The target is a putative gamma-glutamylcyclotransferase from Methylohalomonas lacus.

Target sequence: MSRYGVFVYGTLLDADLRCEVCGRSVPAAPARLPDYRRYRLRNLPYPGIVAEPGAEVVGQLLDVDARTLAALDRYEDSCYERRLLEVDSEAGRQRAYVYVIPQARRHLIDPRDWDLDRWRRWARRRG

Starting nanobody, numbered sequentially: QVQLVESGGGLVQPGRSLRLSCAASGYDISGVPLAWYRQAPGKQRELVASIIVESFAFYADSVKGRFTISRDNGKNTVYLQMNSLKPEDTAVYYCNVKRIDYWGQGTQVTVSS

Structure prediction before any mutation:
């Protein structure tokens, strides 16, 4: 079975949402993505990351199968581009898929920091 | 061909309710985040509500507690239940499929006495 690394830094840091999107609990570990920075997106409740030399994004590295990767692709907004990038974790440097805001879409960035706890206050479980 | 068709709009008095529907064809909406936006005359479109997969929804502060987004994947349809309508809710309402950034043509909601 093929396994893939996916680095998450936004709404999917919430374990309950991640489980719902993936359809199952997935292994996750702390990780960092160098040379990117996380921002809010204009008029959207979720963030984006853009290339920014010297910056760093703190997040988690997921270990998923092909079915789960496809579910993540369906979940993510069309404004993102999935790239294969090197991330740092306790286990060392490894390649992982990351959903980023490409250069052509930098106009979507709101240059304020995004906050998971603020998102959690907005998002409601329906039951 | 992807097609999104909004319906259920109309003219209603303040305090009343409407239920909007958006039927999708040519694209399976299961597992894809969906949203309702609205645009009042002379204003930019604004996000009203979005539904992620099943349990998680987001609402604009101005409609929280009054509007409910839901989906029926078997009918390939997303809904917006709008209760306690106010004149400020007057707008054209659009559904949107986030993954493909596709929009319907909209349905007019007018709230006036």
């Amino acid at each position: 079975m093929s396994r893939y690394g996916v680095f998450v830094y936004g709404t999917l840091l919430d374990a309950d949402l991640r489980c719902e999107v993936c359809g199952r609990s997935v292994p996750a570990a702390p990780a960092r993505l160098p040379d990117y920075r996380r921002y809010r997106l204009r008029n959207l409740p979720y963030p984006g990351i853009v290339a920014e030399p010297g910056a760093e994004v703190v997040g988690q590295l997921l270990d998923v199968d092909a079915r789960t990767l496809a579910a993540l692709d369906r979940y993510e907004d069309s404004c993102y581009e999935r790239r294969l990038l090197e991330v740092d974790s306790e286990a060392g440097r490894q390649r992982a898929y990351v959903y980023v805001i490409p250069q052509a879409r930098r106009h979507l960035i709101d240059p304020r920091d995004w906050d998971l706890d603020r998102w959690r206050r907005w998002a409601r479980r329906r039951g | 061909q992807v097609q999104l068709v909004e319906s259920g709009g109309g003219l209603v008095q303040p305090g009343r309710s409407l239920r909007l529907s958006c039927a999708a064809s040519g694209y399976d909406i299961s597992g894809v985040p969906l949203a309702w936006y609205r645009q009042a005359p002379g204003k930019q479109r604004e996000l009203v509500a979005s539904i992620i997969v099943e349990s998680f929804a987001f609402y604009a502060d101005s409609v929280k507690g009054r509007f409910t987004i839901s989906r029926d994947n078997g009918k390939n349809t997303v809904y917006l239940q709008m209760n306690s309508l106010k004149p400020e809710d007057t707008a054209v309402y659009y559904c949107n499929v986030k993954r493909i950034d596709y929009w319907g043509q909209g349905t007019q909601v007018t709230v006036s006495s």

Every structure here, and every gain, loss or lack of change in binding, is a computational estimate rather than a measurement.

## Mutant 1: Ser55Gly + Ile100Val

With Ser55Gly + Ile100Val, the nanobody is far less likely to bind, by the model. In the starting design, CDR2's Ser55 hydrogen bonds to target Glu20 through both side chain and backbone, and pairs backbones with target Arg126. CDR3's Ile100 only grazes target Ser78. Losing the serine hydroxyl is a plausible cause, but the mutant has no reliable pose and the substitutions cannot be separated.

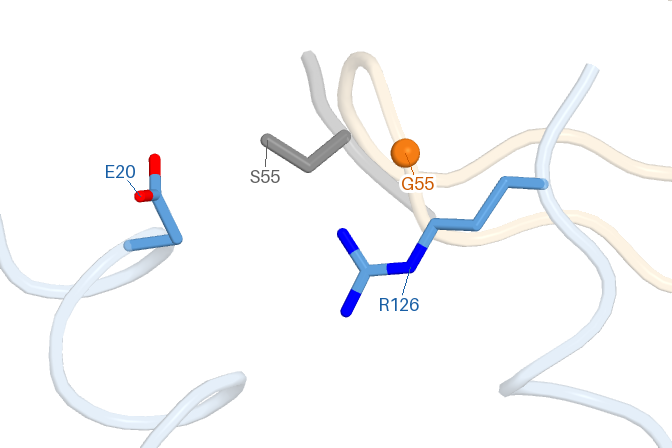
Ser55Gly near target Glu20 and Arg126, with the old side chain gray, the new one orange and target residues blue. Throughout, dashed lines are the polar contacts of just the one model drawn; the discussion ignores those that don't recur across predictions.

## Mutant 2: Ser55Trp

Ser55Trp gives much lower predicted affinity than the starting design. Again the model cannot place the nanobody with confidence. Tryptophan is probably too bulky to reproduce serine's short hydrogen bond to target Glu20, which suggests that this position suits a small polar side chain.

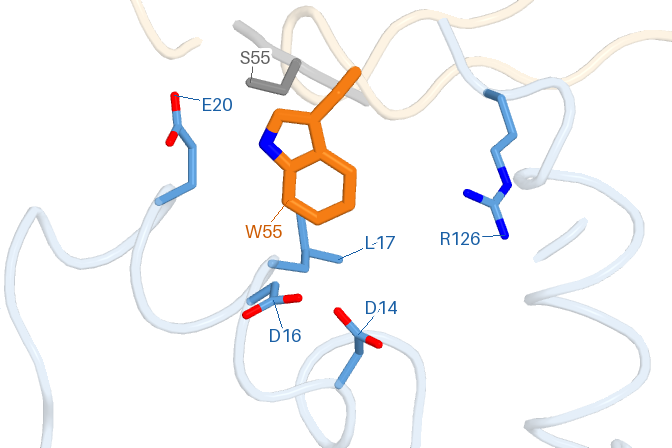
Ser55Trp with target Asp16, Leu17, Glu20 and Arg126.

## Mutant 3: Val53Asn + Phe56Ile

For Val53Asn + Phe56Ile, predicted binding is sharply reduced. CDR2's Val53 rests against the helical target residues Glu20 and Val21, while its Phe56 lies against target Asp16, Leu17, Glu20, Trp119 and Arg125. Isoleucine may not cover what the ring does, and asparagine lacks valine's shape. No dependable pose emerges to show which matters more.

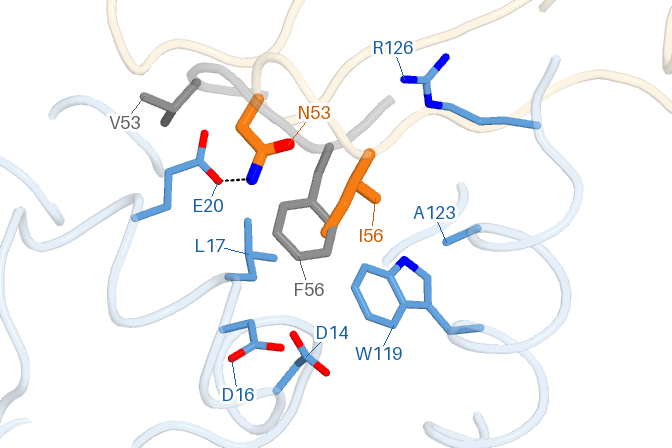
Val53Asn + Phe56Ile near target Asp16, Leu17, Glu20 and Trp119.

## Mutant 4: Val53Phe

Val53Phe makes the nanobody much less likely to bind, by the model, so the starting sequence remains the working design. The pose is too uncertain to read new contacts from. Since phenylalanine is hydrophobic like valine, the likely problem is size: there may be no room for a ring against target Glu20 and Val21.

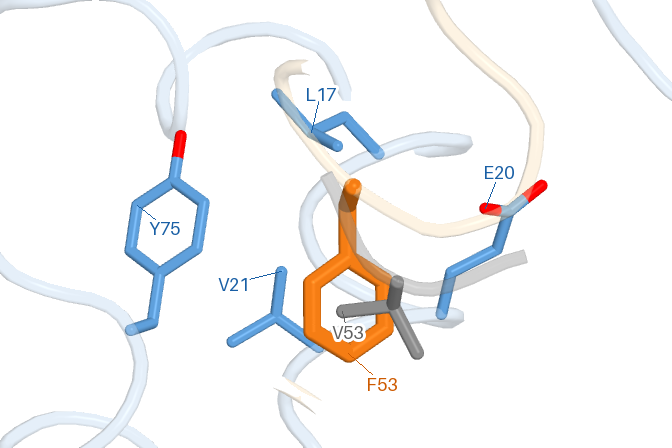
Val53Phe beside target Leu17, Glu20, Val21 and Tyr75.

## Mutant 5: Pro33Ile

Pro33Ile brings much higher predicted affinity and becomes the working design. In CDR1, proline touches target Tyr75, whereas isoleucine reaches both Tyr75 and Tyr46. A branched hydrocarbon side chain is a good partner for aromatic rings, and probably fills this space better.

The nanobody's framework also joins in: its Tyr37 hydrogen bonds to the backbone of target Asn43, and the backbones of its Arg45 and Leu47 bond to that same loop residue. In exchange, CDR2 gives up the contacts of Ile52 with target Leu17, Val53 with target Val21, and Phe56 with target Glu20.

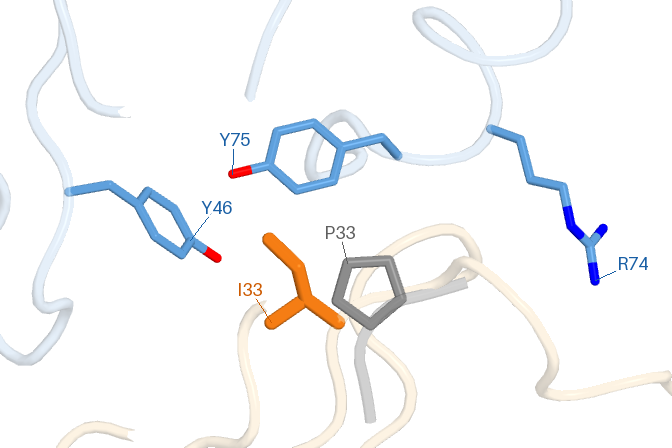
Pro33Ile with target Tyr46, Arg74 and Tyr75.

## Mutant 6: Ala57Met

Predicted binding is reduced when Ala57Met is added to the working design. This CDR2 position keeps its backbone pairing with target Arg124, and methionine adds packing against target Arg124 and Arg126. The contacts do not explain the decline, but they show that touching more of the target is not automatically a gain.

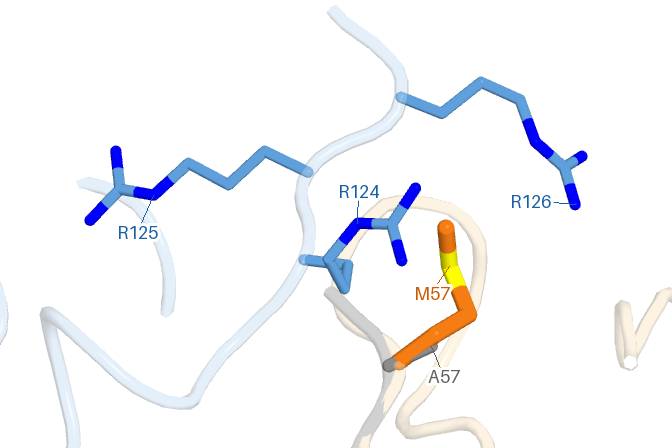
Ala57Met alongside target Arg124, Arg125 and Arg126.

## Mutant 7: Val53Gly + Lys98Asn

Val53Gly + Lys98Asn has far lower predicted affinity. In the working design, Val53 sits against target Leu17, Glu20 and Tyr75, but glycine hardly reaches Glu20. CDR3's Lys98 lies along target Leu44 and Asp77 and uses its backbone to hydrogen bond with target Ser78. Asparagine replaces all this with a bond to the Asp77 backbone.

The nanobody shifts, and framework Arg45 and Leu47 lose hold of target Asn43. New contacts, including a hydrogen bond from binder Ser50 to target Tyr46, apparently do not compensate. Either substitution could be responsible.

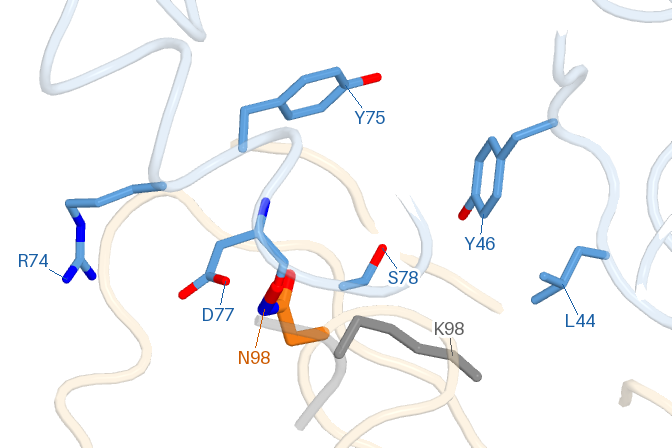
Lys98Asn near target Leu44, Tyr46, Asp77 and Ser78.

## Mutant 8: Gly31Gln + Lys98Tyr

By the model, Gly31Gln + Lys98Tyr is far less likely to bind. CDR1's Gly31 skims target Arg74 and Tyr75, and glutamine finds no lasting partner. The new Tyr98 leans on target Leu44, Tyr46 and Ser78, without lysine's Asp77 contact or hydrogen bonds to Ser78. Binder Asp28, Ser30 and Val32 also let go of target Arg74, so both CDR1 and CDR3 are disturbed.

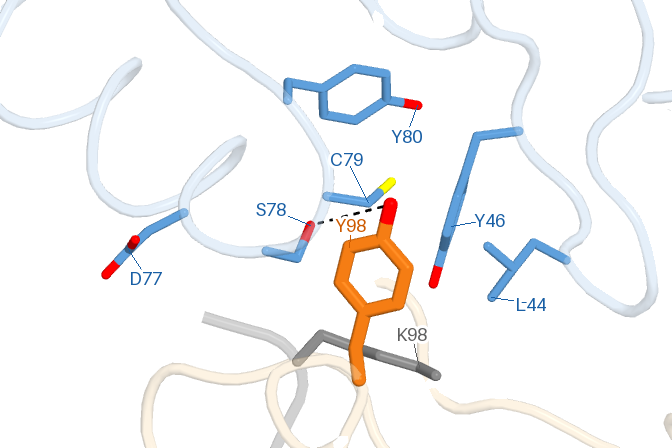
Lys98Tyr among target Leu44, Tyr46, Asp77 and Ser78.

## Mutant 9: Lys98Tyr

Lys98Tyr alone leaves predicted binding greatly reduced. No trustworthy pose is found, and Gly31Gln is evidently not needed for a large loss. A slender, positively charged lysine probably suits the surface by target Asp77 better than a rigid, neutral ring, and may let the CDR3 backbone line up with target Ser78.

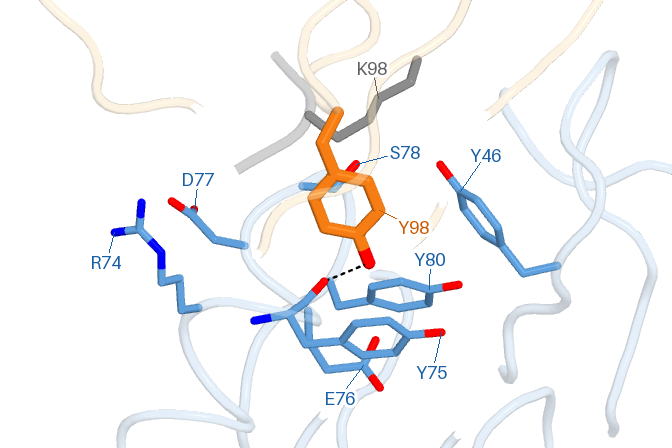
Lys98Tyr near target Tyr46, Glu76, Asp77 and Ser78.

## Mutant 10: Arg99Leu

With Arg99Leu, predicted affinity is much lower. CDR3's Arg99 hydrogen bonds to the backbone of target Asp73 and rests against target Arg74. Leucine keeps the packing, but its side chain cannot donate a hydrogen bond, which is the likeliest reason for the drop. In CDR2, Ile52 trades target Tyr46 for Trp119, and Val53 leaves target Tyr75.

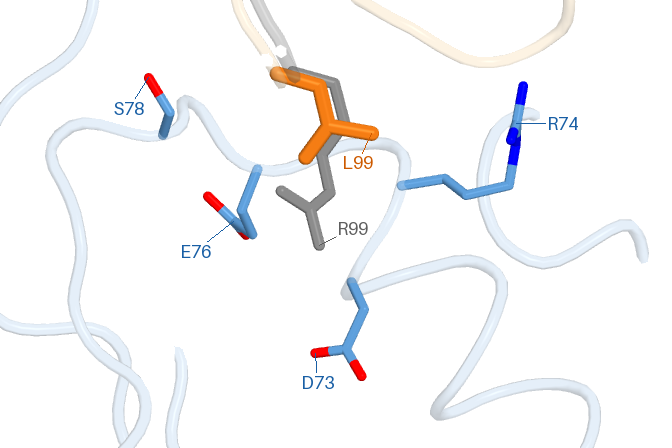
Arg99Leu with target Asp73, Arg74, Glu76 and Ser78.

## Mutant 11: Val32Met + Val53Ile

Val32Met + Val53Ile is less likely to bind, by the model. In CDR1, Met32 packs against target Arg74 as valine does. Ile53 keeps target Tyr75 but exchanges Leu17 and Glu20 for Val21, while neighbouring Ile52 moves from target Tyr46 to Leu17. Even slightly more bulk at position 53 may displace CDR2, though the methionine could also contribute.

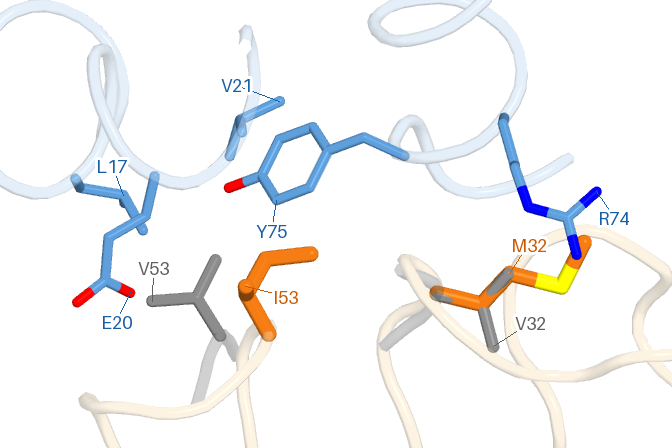
Val32Met + Val53Ile near target Leu17, Glu20, Val21, Arg74 and Tyr75.

## Mutant 12: Asp28Thr + Ile51Ser

Predicted binding is improved by Asp28Thr + Ile51Ser, and both substitutions join Pro33Ile in the working design. CDR1's position 28 hydrogen bonds to target Arg74 through its backbone, so threonine does this just as aspartate does. In CDR2, Ile51 only brushes target Arg126, and serine makes no persistent contact. Nothing in these contacts accounts for the gain, and neither substitution can be credited alone.

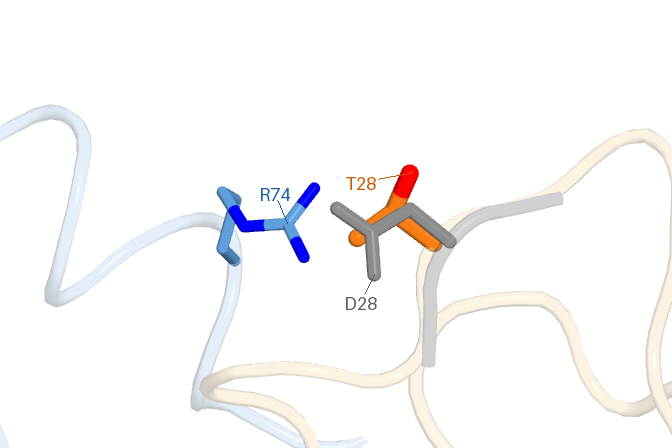
Asp28Thr beside target Arg74.

## Mutant 13: Arg99Lys

Arg99Lys leaves predicted binding essentially unchanged, and the working design keeps arginine. Lysine preserves both the hydrogen bond to the backbone of target Asp73 and the packing against target Arg74. Taken with the leucine result, this suggests that the position needs a long, positively charged donor, which either basic residue can supply.

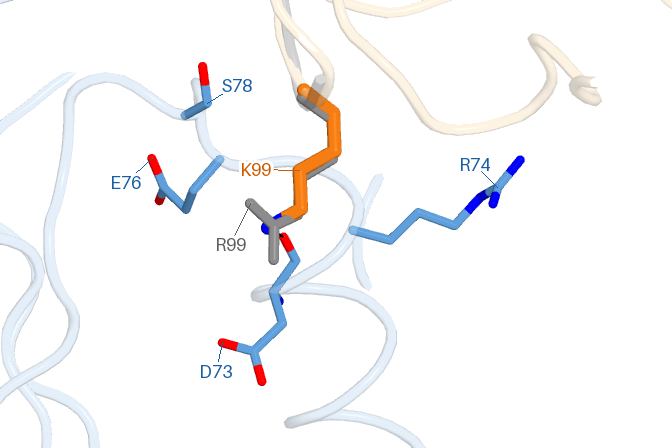
Arg99Lys with target Asp73, Arg74, Glu76 and Ser78.

## Mutant 14: Lys98Asn

On its own, Lys98Asn gives far lower predicted affinity. Asparagine touches and hydrogen bonds to target Asp77, but lysine's contact with target Leu44 and its backbone bonds to target Ser78 are gone. Binder Arg99 also loses target Asp73, and framework Leu47 no longer packs against target Asn43 and Leu44. Some added CDR2 contacts do not make up for this.

Both asparagine and tyrosine give up the Ser78 hydrogen bonds wherever a pose is available. Although those bonds come from the binder's backbone, they seem to depend on lysine's length and charge.

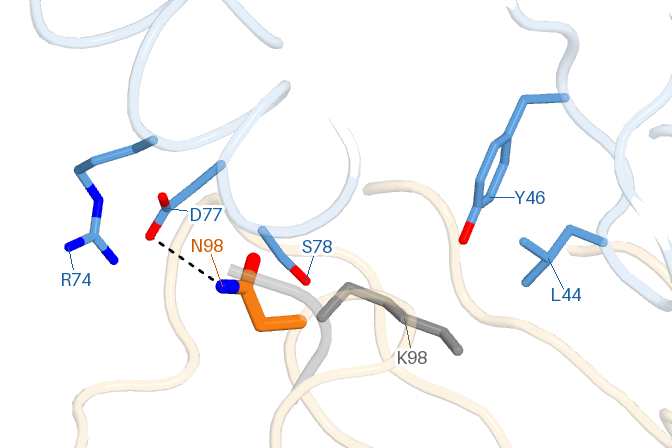
Lys98Asn among target Leu44, Tyr46, Arg74, Asp77 and Ser78.

## Mutant 15: Val32Lys + Ala57Leu

The model rates Val32Lys + Ala57Leu much less likely to bind. Where Val32 packs against target Arg74, lysine puts a positive charge close to that arginine, which probably causes repulsion. Ala57 by now only skims target Trp122 and Ala123, and leucine restores the backbone pairing with target Arg124. Still, methionine at 57 also lowers predicted affinity with that bond present, so leucine may share the blame.

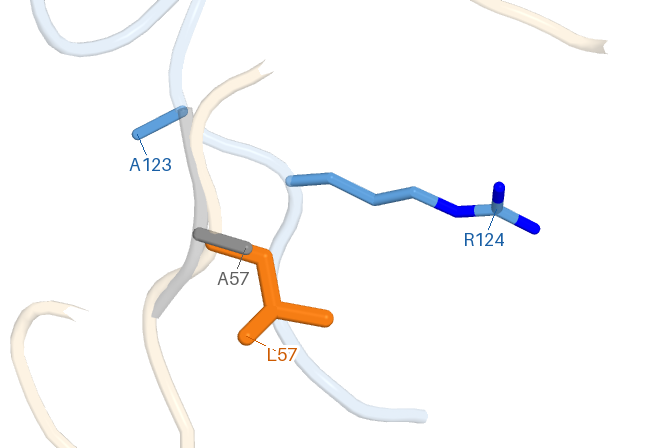
Ala57Leu next to target Ala123 and Arg124.

## Mutant 16: Asp101Asn

Predicted affinity stays about level with Asp101Asn, and the substitution is not carried forward. Aspartate and asparagine alike make only glancing contact with target Ser78. This CDR3 position lies at the rim of the interface, where its negative charge appears to matter little.

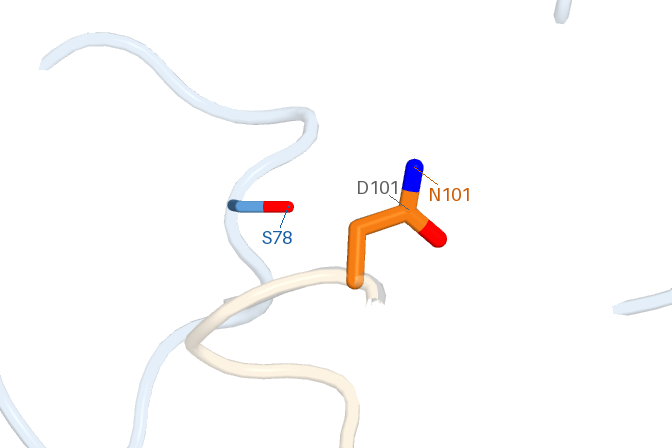
Asp101Asn near target Ser78.

## Mutant 17: Ile52Leu + Val53Thr

Ile52Leu + Val53Thr yields higher predicted affinity and becomes the working design. Ile52 packs against target Tyr46 and Tyr75, whereas leucine settles against target Thr11 and Trp119. Thr53 gives up valine's contacts with target Leu17 and Tyr75, but stays against Glu20 and now hydrogen bonds to it.

Threonine has nearly valine's size and branching, with a hydroxyl that suits a carboxylate. That could explain why it fits where the mutants carrying Gly, Asn, Ile or Phe fare worse. The leucine arrives with it, however, so the gain belongs to the pair.

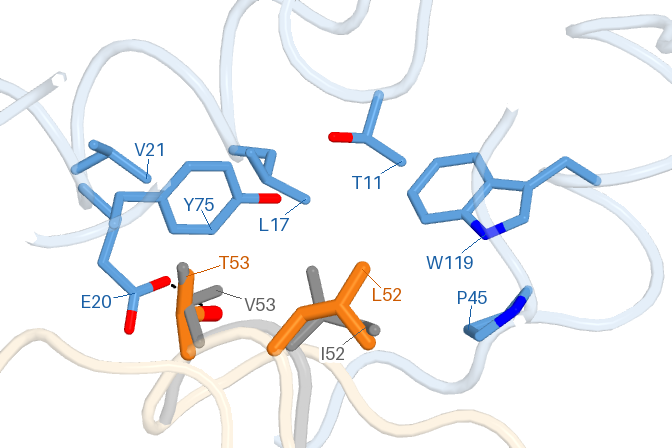
Ile52Leu + Val53Thr with target Thr11, Leu17, Glu20, Tyr75 and Trp119.

## What the predictions favor

The best design overall carries Asp28Thr + Pro33Ile + Ile51Ser + Ile52Leu + Val53Thr. Its interface is modelled with confidence, and its predicted affinity is far higher than that of the starting nanobody.

Final sequence: QVQLVESGGGLVQPGRSLRLSCAASGYTISGVILAWYRQAPGKQRELVASSLTESFAFYADSVKGRFTISRDNGKNTVYLQMNSLKPEDTAVYYCNVKRIDYWGQGTQVTVSS

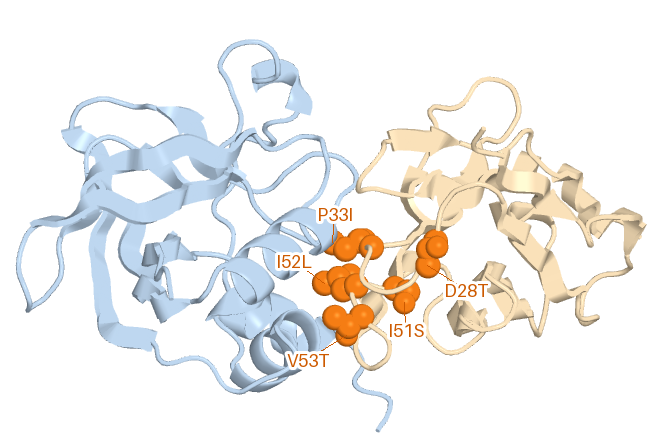
The final complex, with the target pale blue, the nanobody pale orange and side chains that differ from the start as orange spheres.

In CDR1, the predictions favor a branched hydrophobic residue at 33 against target Tyr46 and Tyr75. Isoleucine there is the one large gain from a single substitution, and it comes with framework Tyr37, Arg45 and Leu47 engaging target Asn43. Target Arg74 is held by the backbones of binder positions 28 and 30 and by a compact, uncharged Val32.

In CDR2, they favor small hydroxyl side chains at 53 and 55 facing target Glu20, which the backbone of binder Glu54 also bonds. Hydrophobic residues surround them: Leu52 against target Thr11 and Trp119, Phe56 against target Asp16, Leu17 and Trp119, and Phe58 against target Pro45 and Trp122. The evidence here is less direct, since 52 and 56 change only in pairs and 58 is never varied.

In CDR3, they favor lysine at 98, lying along target Asp77 with its backbone bonded to target Ser78, and arginine or lysine at 99 to reach the backbone of target Asp73. Position 101 accepts either aspartate or asparagine.

The predictions argue against large rings at 53 and 55, tyrosine or asparagine at 98, and loss of the side-chain donor at 99. Bulkier residues at 57 and, probably, a positive charge at 32 beside target Arg74 are also best avoided.